User: The target is a Par3/HAL N-terminal domain-containing protein from Saprolegniaceae.

Target sequence: MAPREDNLKIMVLSRPALAVHVLEKVIVVSCGTGSQRIQWLGHVGIARYDETRLQGWLQLGQPVKITTSAGTLLNASDVICEVLHDKEHVYVEPSRRP

Starting minibinder: MSAEEEFEELAETIRSLAGNGDSEVQRAASFFRTAFELGVESGDEEAVEEVFKIMRSKIAQLQ

Predicted starting complex, target first:
Amino acid sequence: MAPREDNLKIMVLSRPALAVHVLEKVIVVSCGTGSQRIQWLGHVGIARYDETRLQGWLQLGQPVKITTSAGTLLNASDVICEVLHDKEHVYVEPSRRP
Amino acid sequence: MSAEEEFEELAETIRSLAGNGDSEVQRAASFFRTAFELGVESGDEEAVEEVFKIMRSKIAQLQ
Repeated sequence: MAPREDNLKIMVLSRPALAVHVLEKVIVVSCGTGSQRIQWLGHVGIARYDETRLQGWLQLGQPVKITTSAGTLLNASDVICEVLHDKEHVYVEPSRRP
Repeated sequence: MSAEEEFEELAETIRSLAGNGDSEVQRAASFFRTAFELGVESGDEEAVEEVFKIMRSKIAQLQ
């Protein structure tokens, strides 16, 4: 049987839920299959920051740097399920600070 | 409706509630469009729906 289905199966079966650190907050993001790019994760994390101010995403701007707890810089174009595993922690640096 | 149509409706609602001429509101529209397009690119409907849920939450907060 063709091993291509096994490679695709690995990607499709990944369902990461990630701990996304944005400044002092930790936001759990369910990534579905994780087939979207790291940049999506940065945007979602910033969007969910500080909703009590009603302008959290306006205050922080855009994601400029996303790193793992080991300090590894992730490329914005990396595919989530290819570079991260379930329950991993990532750290998003916003383009603006409150 | 299609995902593109739903995005445009939500984005227009956010622009209407936040008012015209605010450069931060304009940056926010680009912000959500980027996340939306990345969700669509992935082919994962959950990724797109996550963006829509955030936009609806922001609409509620602006009201």

Advisor: All structures and outcomes here are predictions from modelled interfaces, not measurements.

User: What does V25I+E41L+E50A do to the starting binder?

Advisor: It is predicted to be severely damaging. Binder Glu41 and Glu50 originally form salt bridges with target Arg37 and Arg48, while binder Val25 grazes target Leu58. The variant cannot be placed reliably. Removing both charge pairs is a plausible cause, though the mutations are not separated.

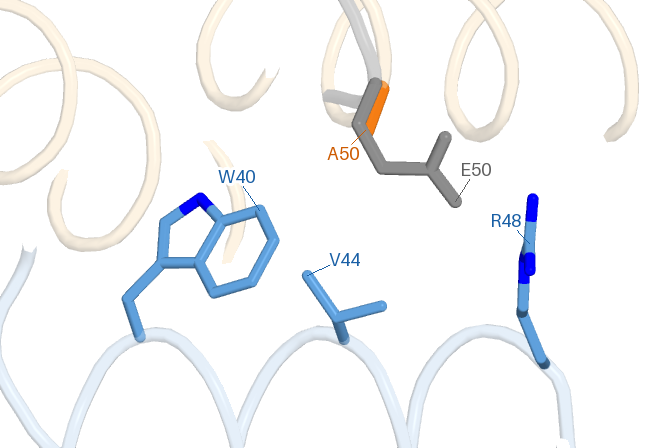
E50A is overlaid on the earlier pose, with the old side chain gray, the new one orange, and target Trp40, Val44 and Arg48 blue. These views use one predicted model apiece and draw its polar contacts as dashes; the discussion ignores those that don't recur across predictions.

User: How does A28N+F31M+L38I fare?

Advisor: These helix 2 mutations are predicted to be highly damaging. Binder Phe31 rests against target His43, Ile46, Ala47 and Gln62, whereas methionine lies against target Trp57. Binder Asn28 only brushes target Trp57 and Leu58, where alanine sat snugly, and binder Ile38 loses leucine's contact with target Arg37. Together they appear to loosen the helix's fit.

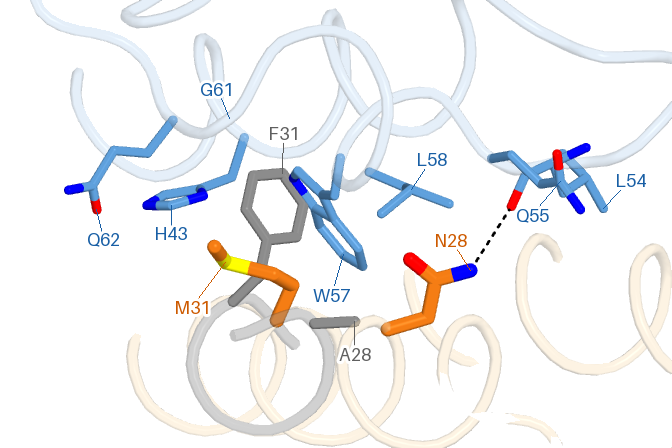
F31M and A28N are shown with target residues including His43, Trp57, Leu58 and Gln62.

User: What about G39K+A47R+K58V?

Advisor: The prediction is strongly damaging. Binder Gly39 and Ala47 sit beside target Trp40, and binder Lys58 hydrogen-bonds to the backbone of target Ala47. No dependable complex emerges. Two long side chains may crowd the tryptophan, and valine cannot supply lysine's bond.

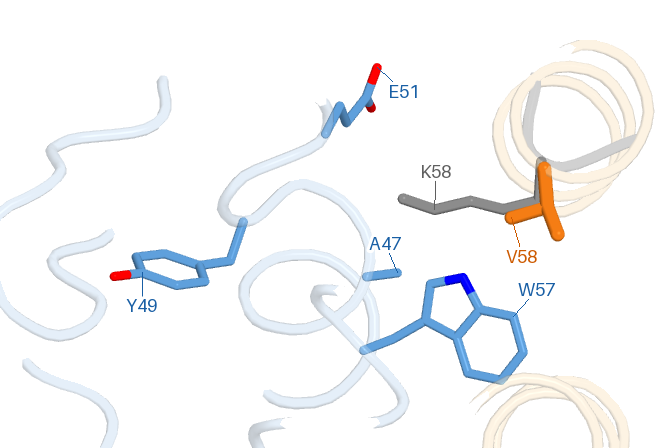
K58V is overlaid on the earlier pose near target Ala47, Tyr49, Glu51 and Trp57.

User: And L38H alone?

Advisor: It is predicted to be very damaging. Binder Leu38, in helix 2, nestles against target Arg37, Gln39 and Trp40, and the histidine variant has no clear placement. This site seems to prefer a hydrophobic, aliphatic side chain to a polar ring.

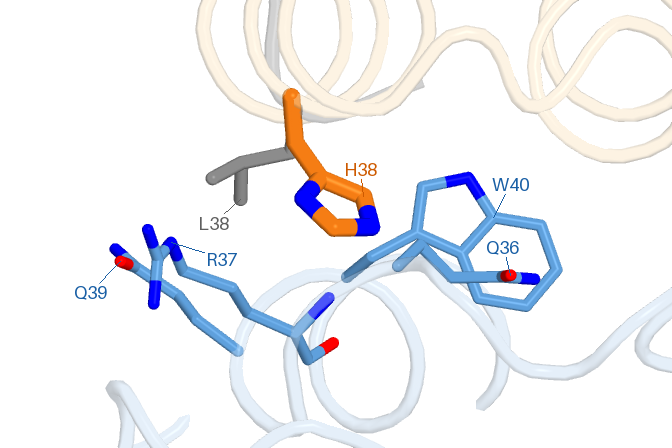
L38H is overlaid on the earlier pose beside target Gln36, Arg37, Gln39 and Trp40.

User: What happens with A28K+E41D+E50R?

Advisor: This trial is predicted to be severely damaging. Its docking is uncertain, so only the old contacts offer clues. Binder Lys28 would bring a charge to target Trp57 and Leu58, binder Asp41 has less reach toward target Arg37, and binder Arg50 could repel target Arg48.

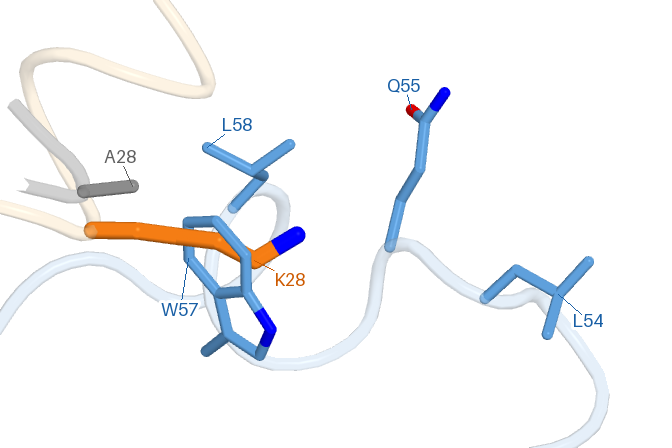
A28K is overlaid on the earlier pose near target Leu54, Gln55, Trp57 and Leu58.

User: How about F31M+E41N+A47I?

Advisor: The combination is predicted to be highly damaging. It removes the binder's ring beside target His43 and its charge beside target Arg37, while adding bulk at target Trp40. Any of these could contribute, and the new contacts cannot be assigned reliably.

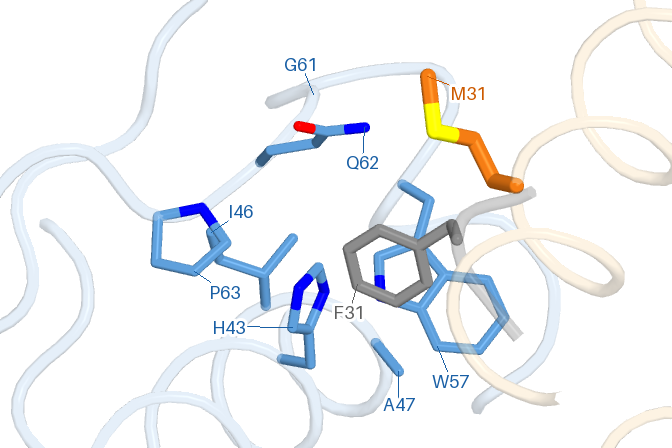
F31M is shown with target residues including His43, Ile46, Ala47 and Gln62.

User: What does A47L do by itself?

Advisor: It is predicted to be strongly damaging. Binder Ala47, in helix 3, lies against target Trp40 and hydrogen-bonds to it through the backbone. With leucine there is no convincing bound arrangement, suggesting that this close approach leaves little room.

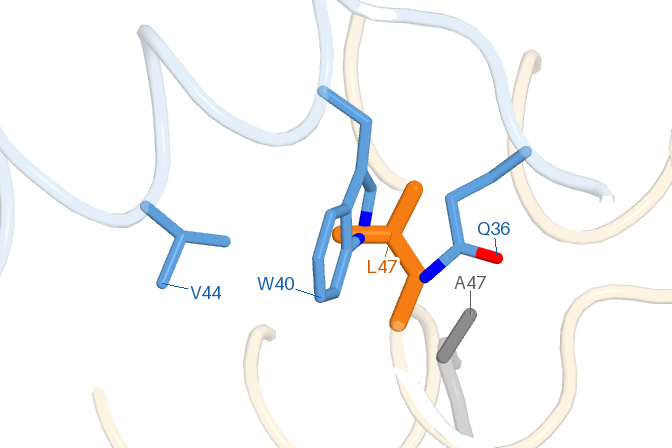
A47L is overlaid on the earlier pose beside target Gln36, Trp40 and Val44.

User: And A47I?

Advisor: Isoleucine is also predicted to be very damaging. Again, no trustworthy complex replaces alanine's fit against target Trp40. Both substitutes are hydrophobic but branch differently, so size is the likely problem.

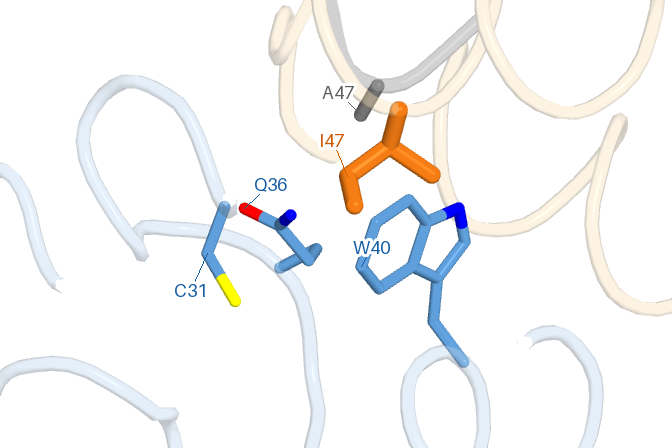
A47I is overlaid on the earlier pose beside target Cys31, Gln36 and Trp40.

User: What is the effect of E41Q?

Advisor: It is predicted to be damaging, though less so than the preceding trials. Binder Glu41, in helix 2, pairs with target Arg37, while glutamine keeps no consistent target contact. The two are similar in size, which points to the negative charge as the useful feature.

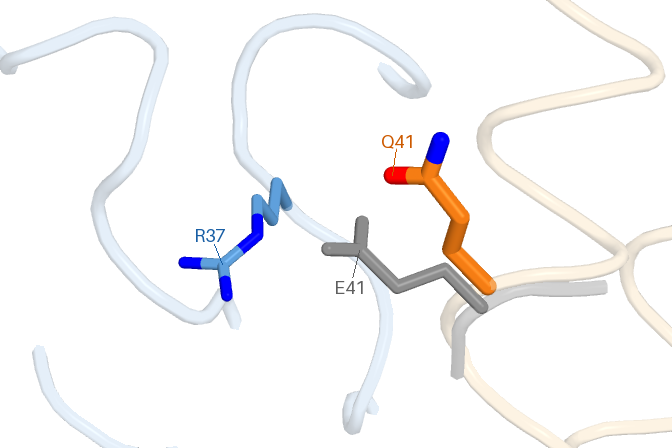
E41Q is shown with target Arg37.

User: How does F32Y compare with the running best?

Advisor: It is predicted to be advantageous, and replaces the starting design as the running best. Binder Phe32, in helix 2, leans on target Trp57, while tyrosine only skims target Ala47, Asp50 and Trp57. Elsewhere, binder Ile14 and Ala18 gain contact with target Trp57, and binder Phe31 with target Leu58. The benefit may come from this surrounding adjustment, since tyrosine's own contacts hardly explain it.

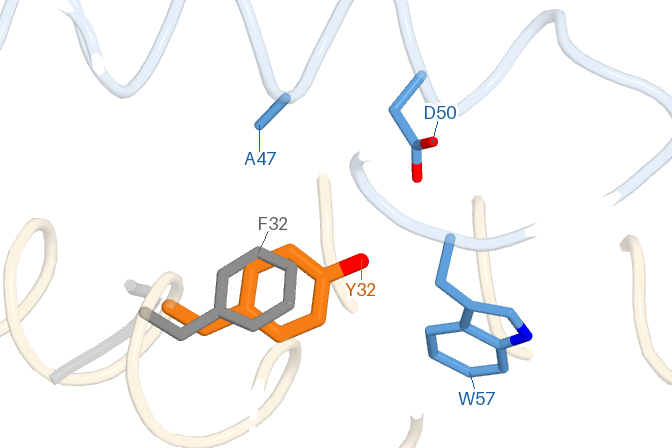
F32Y is shown with target Ala47, Asp50 and Trp57.

User: With F32Y carried forward, what does S57R do?

Advisor: It is predicted to be severely damaging. Binder Ser57, in helix 3, lightly touches target Glu51, and arginine forms a salt bridge there and meets target Leu54. Other contacts rearrange, however, with binder Ile14 and Ala18 leaving target Trp57 and binder Phe31 trading target Pro63 for Trp57. Those shifts may outweigh the new charge pair.

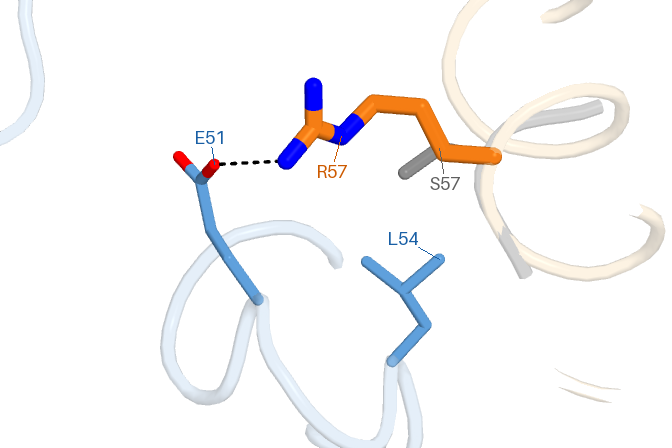
S57R is shown with target Glu51 and Leu54.

User: What about A35I+E46W+E50Y?

Advisor: This set is predicted to be highly damaging. Binder Ile35 presses closer than alanine to target Trp40 and His43, binder Trp46 hydrogen-bonds to the backbone of target Ser30, and binder Tyr50 to target Arg48. Yet the salt bridges to target Arg15 and Arg48 vanish and the binder shifts position. Added packing apparently does not compensate.

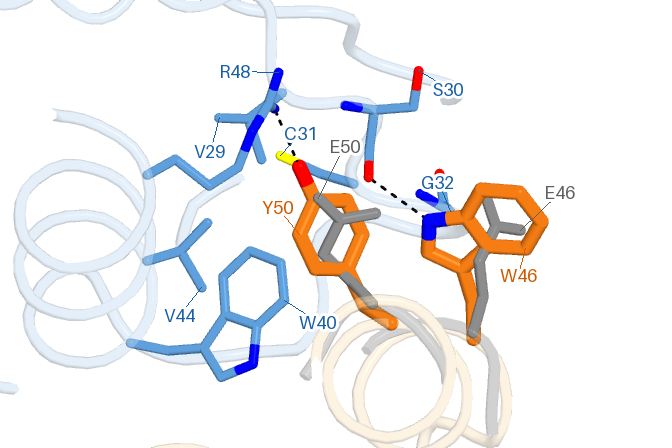
E50Y and E46W are shown with target residues including Ser30, Gly32, Trp40 and Arg48.

User: And E41Y+E46L+A47M?

Advisor: The predicted effect is strongly damaging. The binder gives up the acids that pair with target Arg37 and Arg15, and enlarges its alanine beside target Gln36 and Trp40. Its placement is unresolved, but the result fits the single mutations at binder positions 41 and 47.

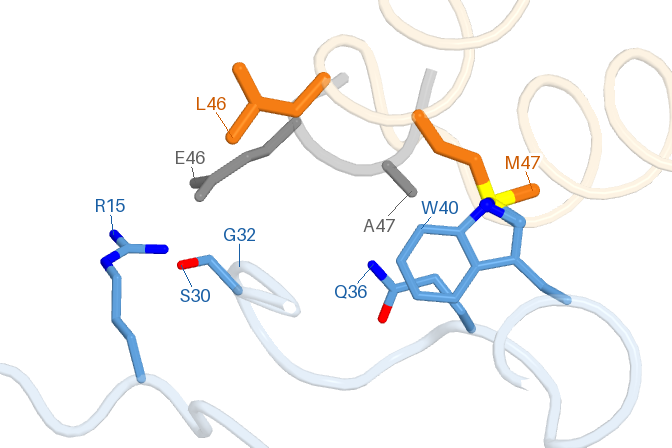
A47M and E46L are shown with target Arg15, Ser30, Gly32, Gln36 and Trp40.

User: What comes of A28T+E45P+S57R?

Advisor: It is predicted to be advantageous, and all three mutations join F32Y in the running best. Binder Thr28 reaches target Trp57 and Leu58, where alanine met only the tryptophan, and binder Glu24 gains contact with target Leu58 and a hydrogen bond to target Gln55. Binder position 45, in helix 3, has no lasting target contact before or after. Binder Arg57 meets target Leu54 but sits near the like charge of target Arg48, and binder Ile14 and Ala18 again leave target Trp57. Since S57R alone is very damaging, its companions probably offset or alter its effect, though neither can be credited individually.

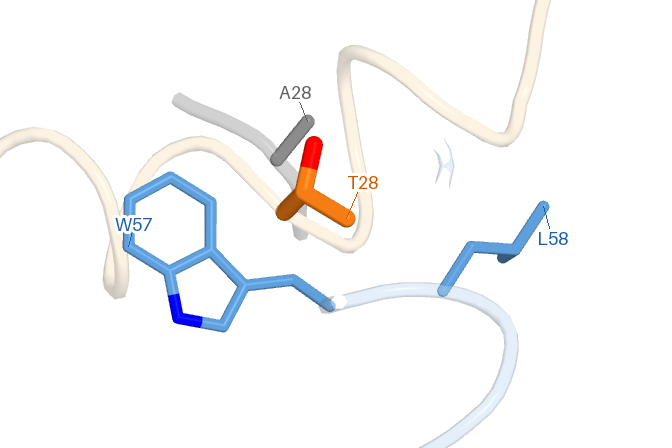
A28T is shown with target Trp57 and Leu58.

User: From there, how does S16R+E24I+G39A fare?

Advisor: It is predicted to be very damaging. Binder Ile24 stays against target Leu58 but loses glutamate's hydrogen bond to target Gln55. Binder position 16, in helix 1, still makes no regular target contact, and binder Ala39 grazes target Trp40 as glycine did. Binder Ala47 also loses its backbone bond to that tryptophan, so the lost hydrogen bonds may be responsible.

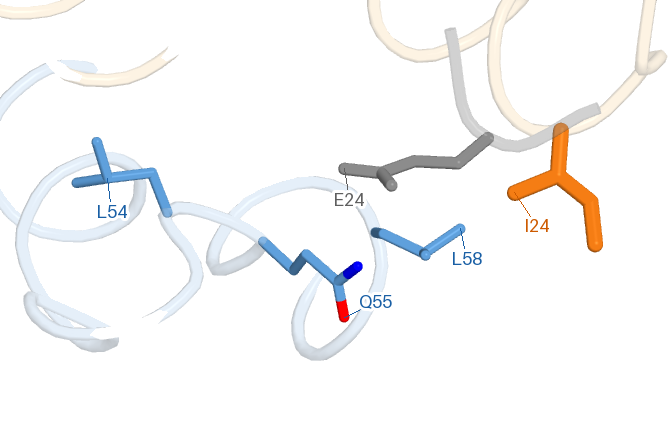
E24I is shown with target Leu54, Gln55 and Leu58.

User: What does F31Y+S42F+R57Y do?

Advisor: This trial is predicted to be severely damaging. In the running best, binder Phe31 fits among target His43, Trp57, Gly61 and Gln62, binder Ser42 hugs target Ser35 and Gln36, and binder Arg57 meets target Leu54. The variant yields no reliable complex, perhaps because the added hydroxyl or new rings do not fit.

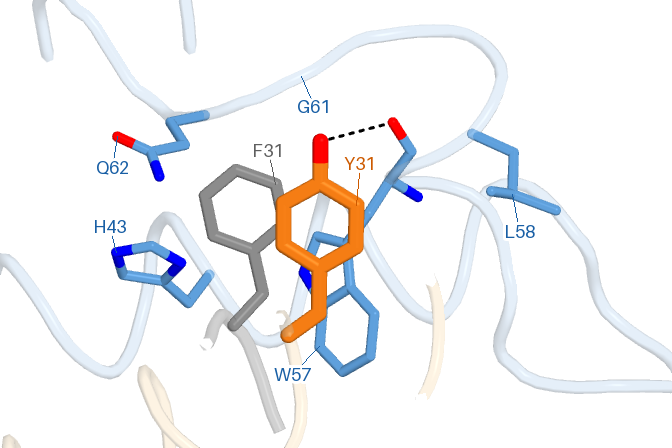
F31Y is shown with target His43, Trp57, Leu58, Gly61 and Gln62.

User: And E24D+T28I+A35R?

Advisor: These mutations are predicted to be highly damaging. The new geometry is uncertain, but binder Asp24 may fall short of target Gln55, while binder Ile28 and Arg35 could crowd target Trp57, which threonine and alanine both touch.

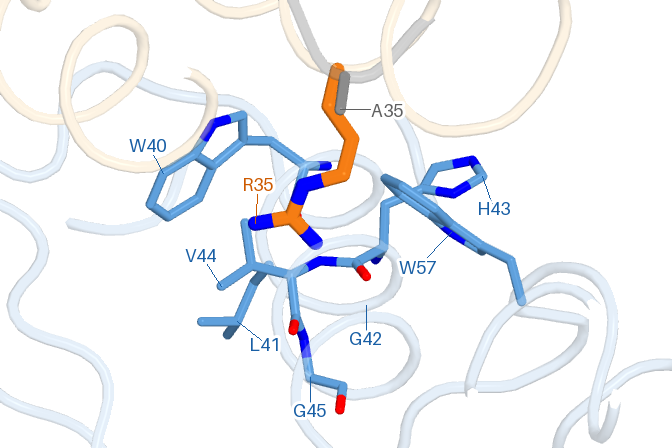
A35R is overlaid on the earlier pose near target residues including Trp40, His43, Val44 and Trp57.

User: Which design is best overall, and what does this target want?

Advisor: The best carries A28T+F32Y+E45P+S57R, together predicted to be strongly advantageous over the start, with a confidently modelled interface.

Final sequence: MSAEEEFEELAETIRSLAGNGDSEVQRTASFYRTAFELGVESGDPEAVEEVFKIMRRKIAQLQ

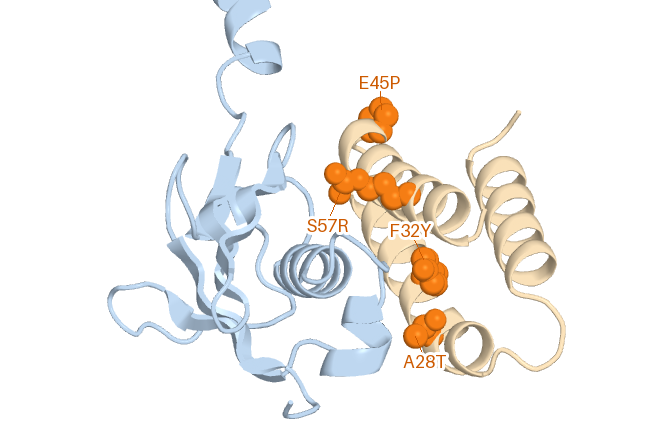
The final complex shows the target in pale blue and the binder in pale orange, with side chains that differ from the start as orange spheres.

The predictions favor binder helices 2 and 3 fitted closely around target Trp40 and Trp57. At the first tryptophan, single mutations support an aliphatic Leu38 and a small Ala47 on the binder. At the second, the favored binder offers aromatic Phe31 and Tyr32 with compact Thr28 and Ala35, though only the tyrosine is tested alone.

Around this core, the models favor acids: binder Glu41, Glu46 and Glu50 pair with target Arg37, Arg15 and Arg48, respectively, and binder Glu24 hydrogen-bonds to target Gln55. The evidence is clearest for binder Glu41. The predictions argue against removing these charges, enlarging binder Ala47, putting a polar ring at binder position 38, or adding contacts at the expense of the existing fit.